Changing a nanobody against a clostridial anti-sigma factor antagonist

The target is an anti-sigma factor antagonist from Clostridia: MSGELNIKEENLGDSIEVYLDGEVDIYTSQRLKDKLYGIIEKNQLDLRINCRDLSYIDSTGLGIFVGALKKAKQNGKSIYISELKENIKKLFMITGLDKLFIIEE

The starting nanobody, numbered sequentially along its chain: QVQLVESGGGLVQPGGSLRLSCVDSRSFTSTLVKNWYRQAPGKERELVAALFGLDFALYADSVKGRFTISRDNAKNTVYLQMRDLKPEDTAVYYCNLLDPRTLRDSPWGQGTQVTVSS

Modelled complex:
Amino acid sequence: MSGELNIKEENLGDSIEVYLDGEVDIYTSQRLKDKLYGIIEKNQLDLRINCRDLSYIDSTGLGIFVGALKKAKQNGKSIYISELKENIKKLFMITGLDKLFIIEE
Amino acid sequence: QVQLVESGGGLVQPGGSLRLSCVDSRSFTSTLVKNWYRQAPGKERELVAALFGLDFALYADSVKGRFTISRDNAKNTVYLQMRDLKPEDTAVYYCNLLDPRTLRDSPWGQGTQVTVSS
Repeated sequence: MSGELNIKEENLGDSIEVYLDGEVDIYTSQRLKDKLYGIIEKNQLDLRINCRDLSYIDSTGLGIFVGALKKAKQNGKSIYISELKENIKKLFMITGLDKLFIIEE
Repeated sequence: QVQLVESGGGLVQPGGSLRLSCVDSRSFTSTLVKNWYRQAPGKERELVAALFGLDFALYADSVKGRFTISRDNAKNTVYLQMRDLKPEDTAVYYCNLLDPRTLRDSPWGQGTQVTVSS
């Protein structure tokens, strides 16, 4: 059964870093949404999403990322995405999301 | 073999509006990225709009503010509402479903022709 996602949060002082481990799908997307949106609403810092251990994300998950970016932009902040696996980076490129987020190696 | 069926194109004057529809016999789900592409004569196919999940949309700069992508999952239909049409919007429009697990597009349908001329 898919639907396992672990989310860790670290305050770096000038940004919040979130580590995603697992899969984002219909079973885990609400947890991701609650976590990311909560972080953005609670503070006025840039959000960094480390995706080294992110193995899958579907259209709902991508939508949550877009929604998070829109919220961050309302406060003049950006979202950085790092360490995307090759297939997920291709997904960002195919959908044009690589031009909206700040993609780091 | 499953094919997407596009409809709603036609001949329209500059400034006019059209609503394109795309129907797939498979059940639409929130897991797929729903896209509209267009291809003008002599040009490569280009992404026009993408719909993520239920309601998060992105658009090519050339159509922002004029086009709206939406969906009706109960009817297995994706729409492209086009307003303020310009001659440069003339193209065959295709819808497409992208599966994030395989990174593969659905098979291309025949598309629907949109022609904008006075």

All structures and binding changes described here are computed predictions, not experimental observations.

1. The first mutant combines S30Q in CDR1 with F52T in CDR2. The binder's S30 hydrogen-bonds to target T60, while F52 rests against target L62, T95 and L97. The mutant comes out far behind the starting design in the prediction. Q30 makes a backbone hydrogen bond to target S59 instead, and T52 only grazes target S59 and G63. Threonine is probably too small and polar for this hydrophobic patch, although either change could contribute.

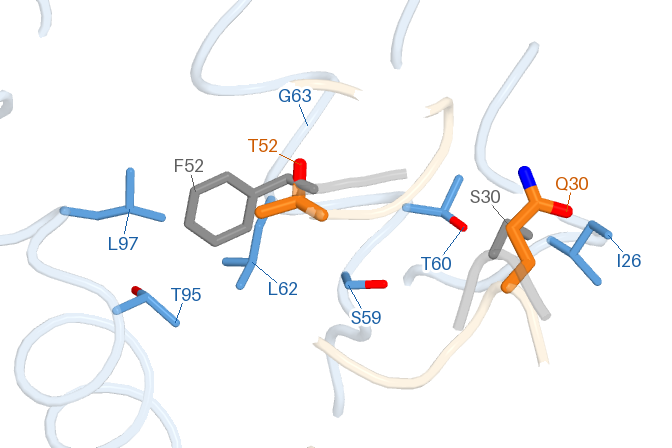
S30Q and F52T near target S59, T60, L62 and L97, with old side chains gray, new ones orange and target residues blue. Throughout, dashed lines are the polar contacts of just the one model drawn; the description keeps to bonds found in a majority of the models.

2. T31S removes a methyl group in CDR1, where threonine lies against target D58 and shares a backbone hydrogen bond with target S59. In the prediction this mutant comes out ahead, and it becomes the best design so far. Serine keeps the same contacts, so they do not explain the gain. An unbranched side chain may let the loop settle more easily.

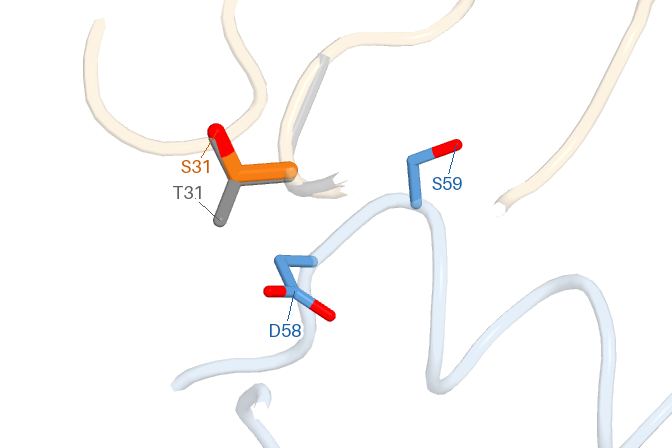
T31S beside target D58 and S59.

3. Next come S31H and F52E, replacing the binder's serine beside target D58 and its ring against target L62, T95 and L97. The prediction puts the pair far behind the best design so far. The model cannot place this mutant reliably, so its contacts are unknown. Burying a carboxylate among leucines would be costly, and histidine may crowd position 31.

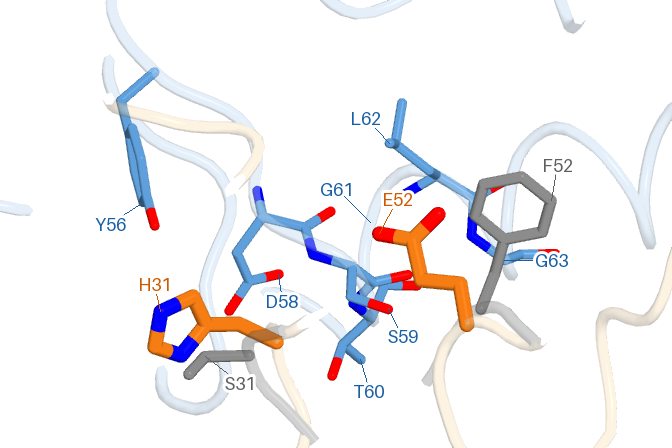
S31H and F52E laid onto the earlier design's pose, near target D58, S59 and L62.

4. S31D and L32I alter neighbors in CDR1. Both original residues hydrogen-bond to target S59 through backbone atoms, and S31 also touches target D58. This mutant comes out behind in the prediction. Those contacts all survive, leaving the cause uncertain. The new aspartate may be repelled by target D58, or isoleucine's branching may strain the loop.

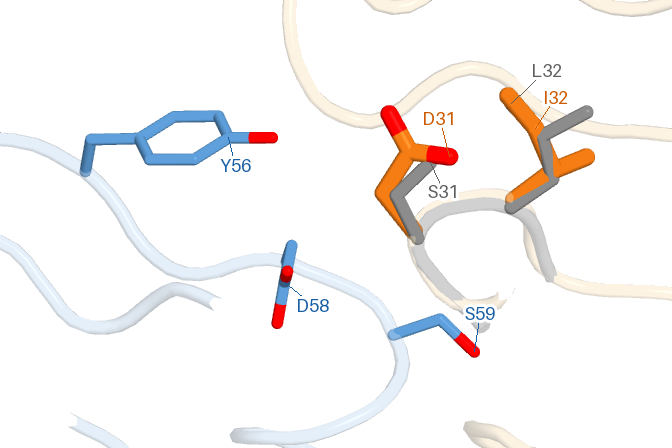
S31D and L32I with target Y56, D58 and S59.

5. F52Q is made alone, exchanging the binder's ring against target L62, T95 and L97 for an amide. It lands far behind in the prediction. Q52 retains only target L97, and the binder's S30 loses its backbone-to-backbone hydrogen bond with target T60. With no second change to share the blame, this is good evidence that the patch prefers a hydrophobic side chain.

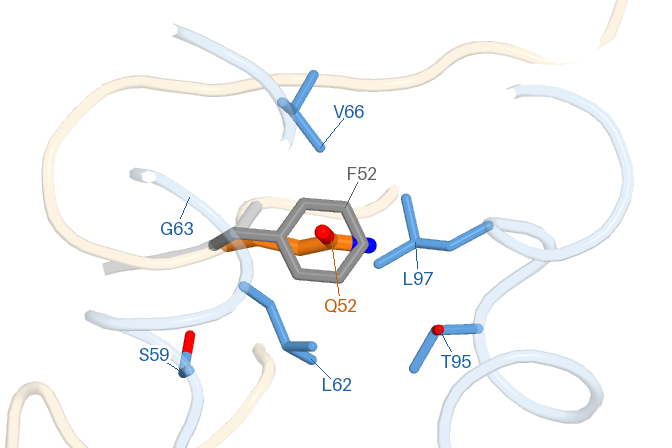
F52Q among target L62, T95 and L97.

6. This mutant pairs G53Q in CDR2 with R101S in CDR3. The binder's G53 hydrogen-bonds through its backbone to target S59, and R101 leans on target Y56. Together they come out far behind in the prediction, with no dependable binding arrangement to inspect. Glycine may be needed for such a close approach, and serine is probably too short to reach the tyrosine, but the two effects cannot be separated.

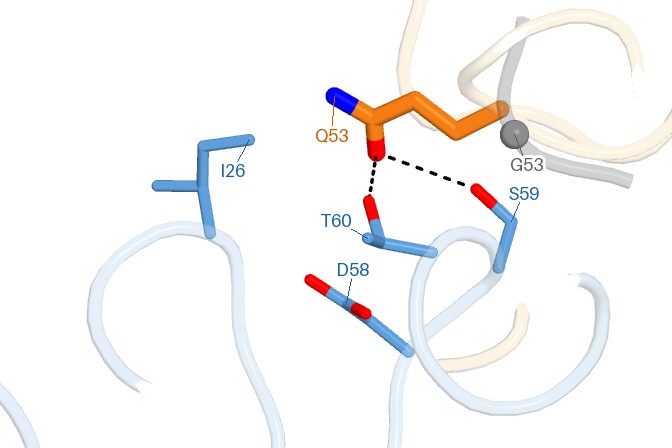
G53Q near target I26, D58, S59 and T60.

7. F56W enlarges a CDR2 ring that lies over target G63 and G67, while L98E puts a charge where a CDR3 leucine touches target I94. Again the mutant falls far behind in the prediction. Its position on the target is uncertain, so any explanation is tentative. Tryptophan may fit poorly against the helix, and glutamate is an unfavorable partner for isoleucine.

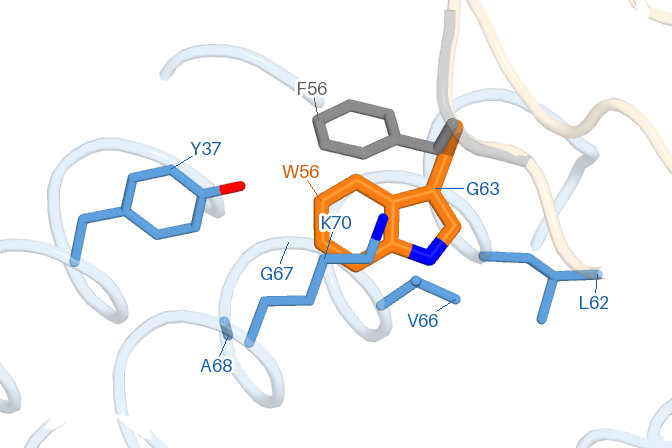
F56W laid onto the earlier design's pose, near target G63, V66 and G67.

8. L32H and F52N replace the binder's leucine whose backbone bonds to target S59 and its phenylalanine beside target L62, T95 and L97. The predicted result is far behind the best design so far, and the model finds no convincing way to seat the mutant. Asparagine plausibly shares glutamine's difficulty at position 52, while histidine's part is unknown.

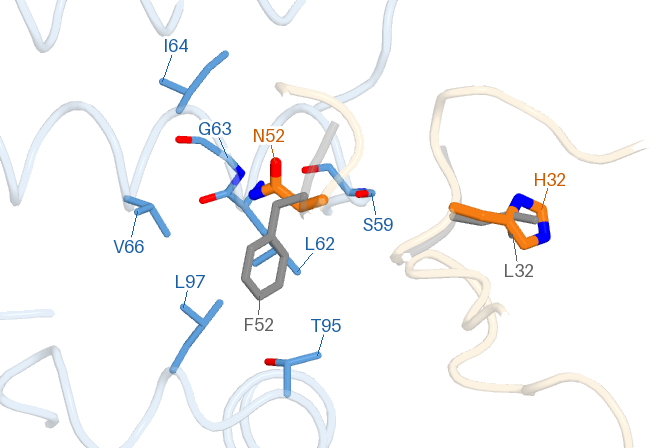
L32H and F52N laid onto the earlier design's pose, near target S59, L62, T95 and L97.

9. S30L removes the binder's hydroxyl at target T60, where the serine hydrogen-bonds through both side chain and backbone. It comes with D105H, at a CDR3 position with no lasting target contact. The pair comes out ahead in the prediction, and both changes join T31S in the best design so far. L30 only brushes target I26, S59 and T60, and H105 just reaches target I94. Such faint contacts explain little, and neither change can claim the credit, but the serine's hydrogen bonds appear dispensable.

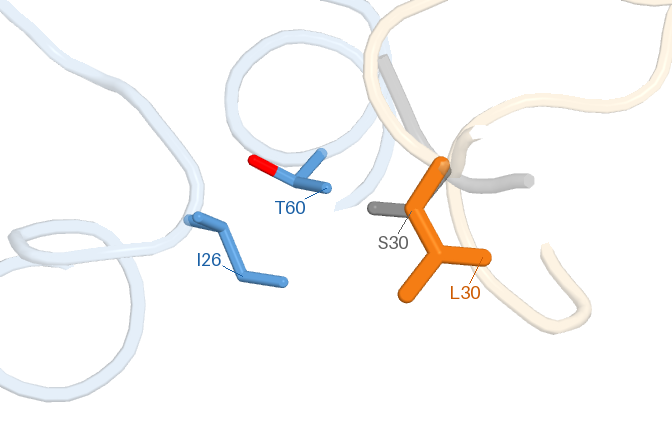
S30L beside target I26 and T60.

10. F52P is combined with R101Y. The binder's F52 now touches target L62, G63, T95 and L97, and R101 lies against target Y56. The prediction leaves this mutant far behind. Y101 still meets the target tyrosine. P52 keeps target L62 and gains a backbone hydrogen bond to target S59, but loses its other partners, and the binder's F56 loses target G63. Although nonpolar, proline may be too short and rigid here.

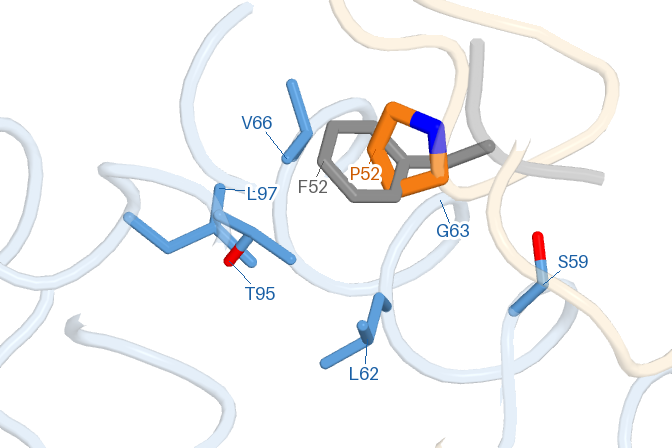
F52P with target S59, L62, G63, T95 and L97.

11. L32H returns, this time with V33Q. The binder's L32 makes a backbone hydrogen bond to target S59, and V33 nestles against target S59 and T95. This combination comes out behind in the prediction. H32 loses the bond, Q33 keeps only target T95, and the binder's L103 trades target N87 for I94. A looser hold on S59 is a likely cause, whichever change produces it.

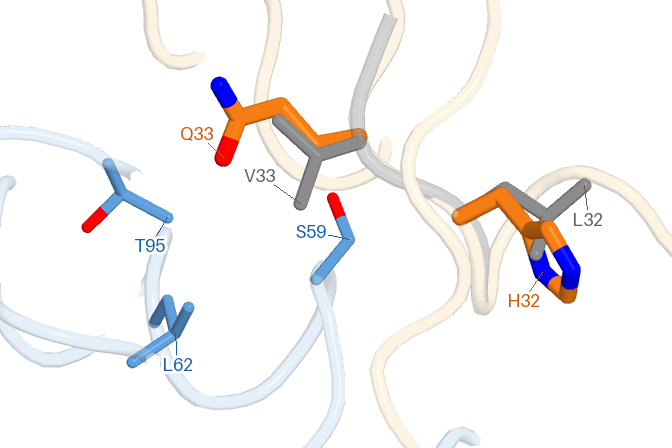
L32H and V33Q near target S59, L62 and T95.

12. L58R places a charge in CDR2, where leucine touches target L97 and L100. The prediction has it about level with the best design so far, and it is not carried forward. R58 keeps target L100, gives up L97, and lies along target G96, hydrogen-bonding to its backbone. The new bond may offset the lost hydrophobic contact.

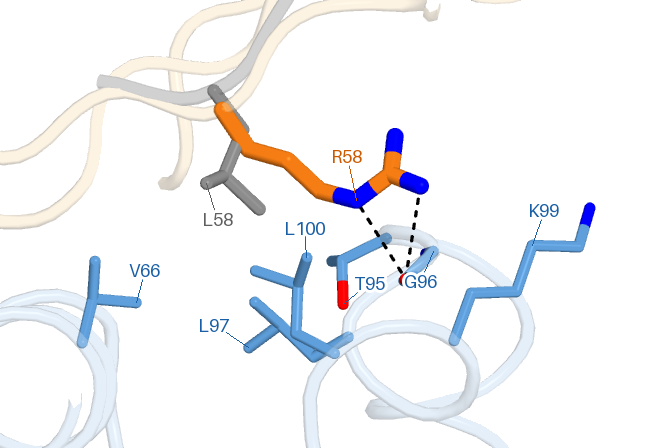
L58R beside target G96, L97 and L100.

13. F56Y adds a hydroxyl to the binder's ring over target G63, V66 and G67, and L98F enlarges its leucine at target I94. In the prediction, the mutant comes out behind. Y56 keeps its contacts and hydrogen-bonds to target Y37, while F98 spreads across target L91, I94 and T95. However, the binder's V33 loses target T95 and its L103 loses target N87. The extra bulk may displace neighbors, showing that added contacts need not help overall.

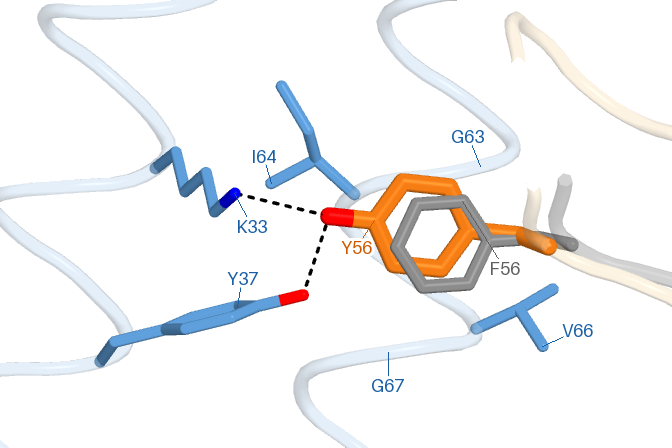
F56Y with target Y37, G63, V66 and G67.

14. L103D changes a single CDR3 residue, a leucine resting on target N87, K90 and L91. This one finishes far behind in the prediction. D103 still touches target K90 and L91 but loses N87, and the binder's L98 picks up target L91. A nearby lysine might seem to invite an acid, yet no salt bridge appears. The site probably needs a nonpolar cover for L91 and the lysine's hydrocarbon stem.

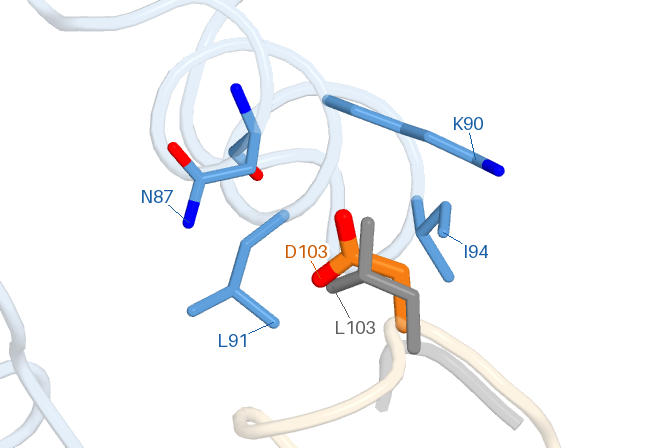
L103D among target N87, K90, L91 and I94.

15. F52L and F56I make both CDR2 rings aliphatic. F52 touches target L62, G63, T95 and L97, and F56 covers target G63, V66 and G67. The mutant comes out ahead in the prediction and becomes the best design so far. L52 keeps target L62 and G63, I56 keeps target G63 and V66, and the binder's L58 shifts from target L100 to V66. Smaller hydrophobic side chains may fit the helix more snugly, though neither change is tested alone. Position 52 apparently does not require an aromatic ring.

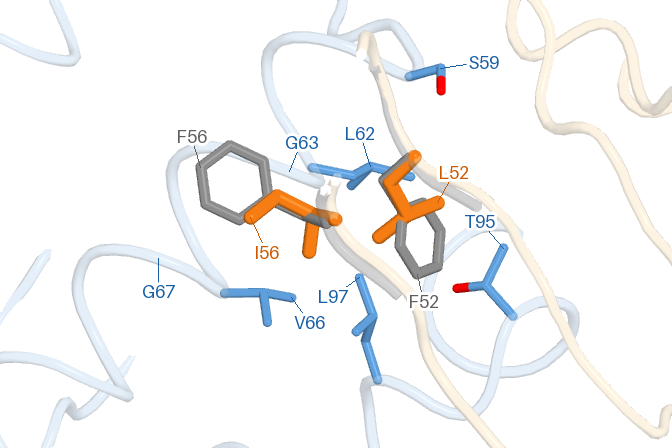
F52L and F56I against target L62, G63 and V66.

16. L30F and L98M replace the binder's leucine that skims target I26, S59 and T60 and its leucine against target I94. The prediction places this mutant behind. F30 only grazes target S59 and T60, and M98 meets target L91 instead of I94. Losing I94 may matter, with the larger ring offering little in return.

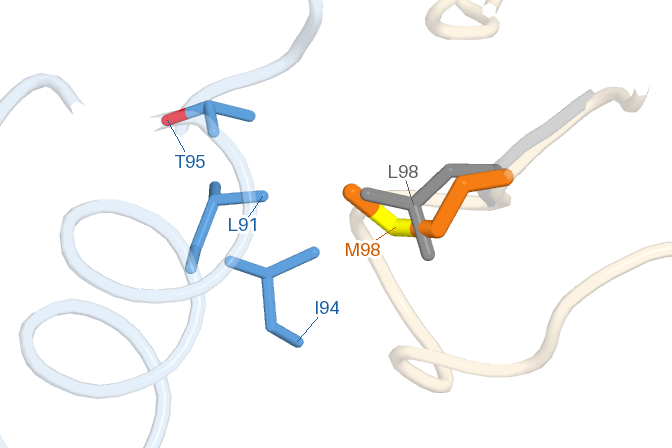
L98M near target L91, I94 and T95.

The best design overall is mutant 15, which carries S30L, T31S, F52L, F56I and D105H and comes out far ahead of the start in the prediction.

Its sequence is: QVQLVESGGGLVQPGGSLRLSCVDSRSFTLSLVKNWYRQAPGKERELVAALLGLDIALYADSVKGRFTISRDNAKNTVYLQMRDLKPEDTAVYYCNLLDPRTLRHSPWGQGTQVTVSS

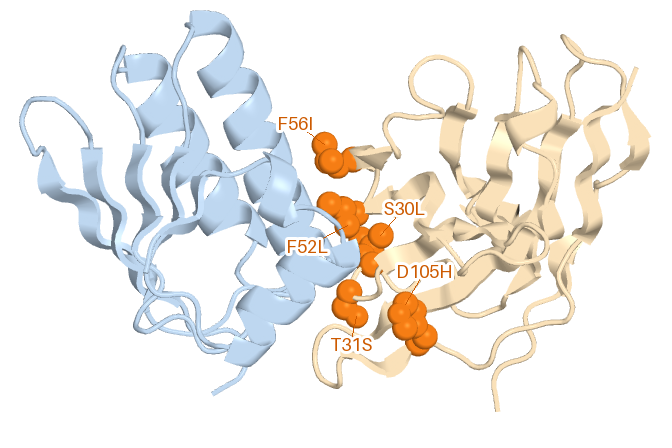
The whole final complex, with the target pale blue, the binder pale orange and side chains that differ from the start as orange spheres.

The predictions favor a binder that anchors its backbone at target S59 and covers the nearby helices with moderately sized hydrophobic side chains. In the confidently modelled final interface, binder residues S31, L32 and G53 supply the hydrogen bonds, with V33 alongside. Serine is preferred at 31, and glycine is the cautious choice at 53. The binder's L52 and I56 cover target L62, G63 and V66, and its framework L47 touches target T95. Binder position 58 accepts leucine or arginine.

In CDR3, the favored design keeps L98 on target I94, P100 on target D58 and L91, and L103 on target N87, K90 and L91. Its R101 lies against target Y56 and forms a salt bridge with target E23.

The clearest things to avoid, by these predictions, are a polar residue at binder position 52 and aspartate at 103. Proline at 52, larger rings at 56, replacements for L98 and disturbances to residues 32 and 33 also look unfavorable, though that evidence comes only from paired changes.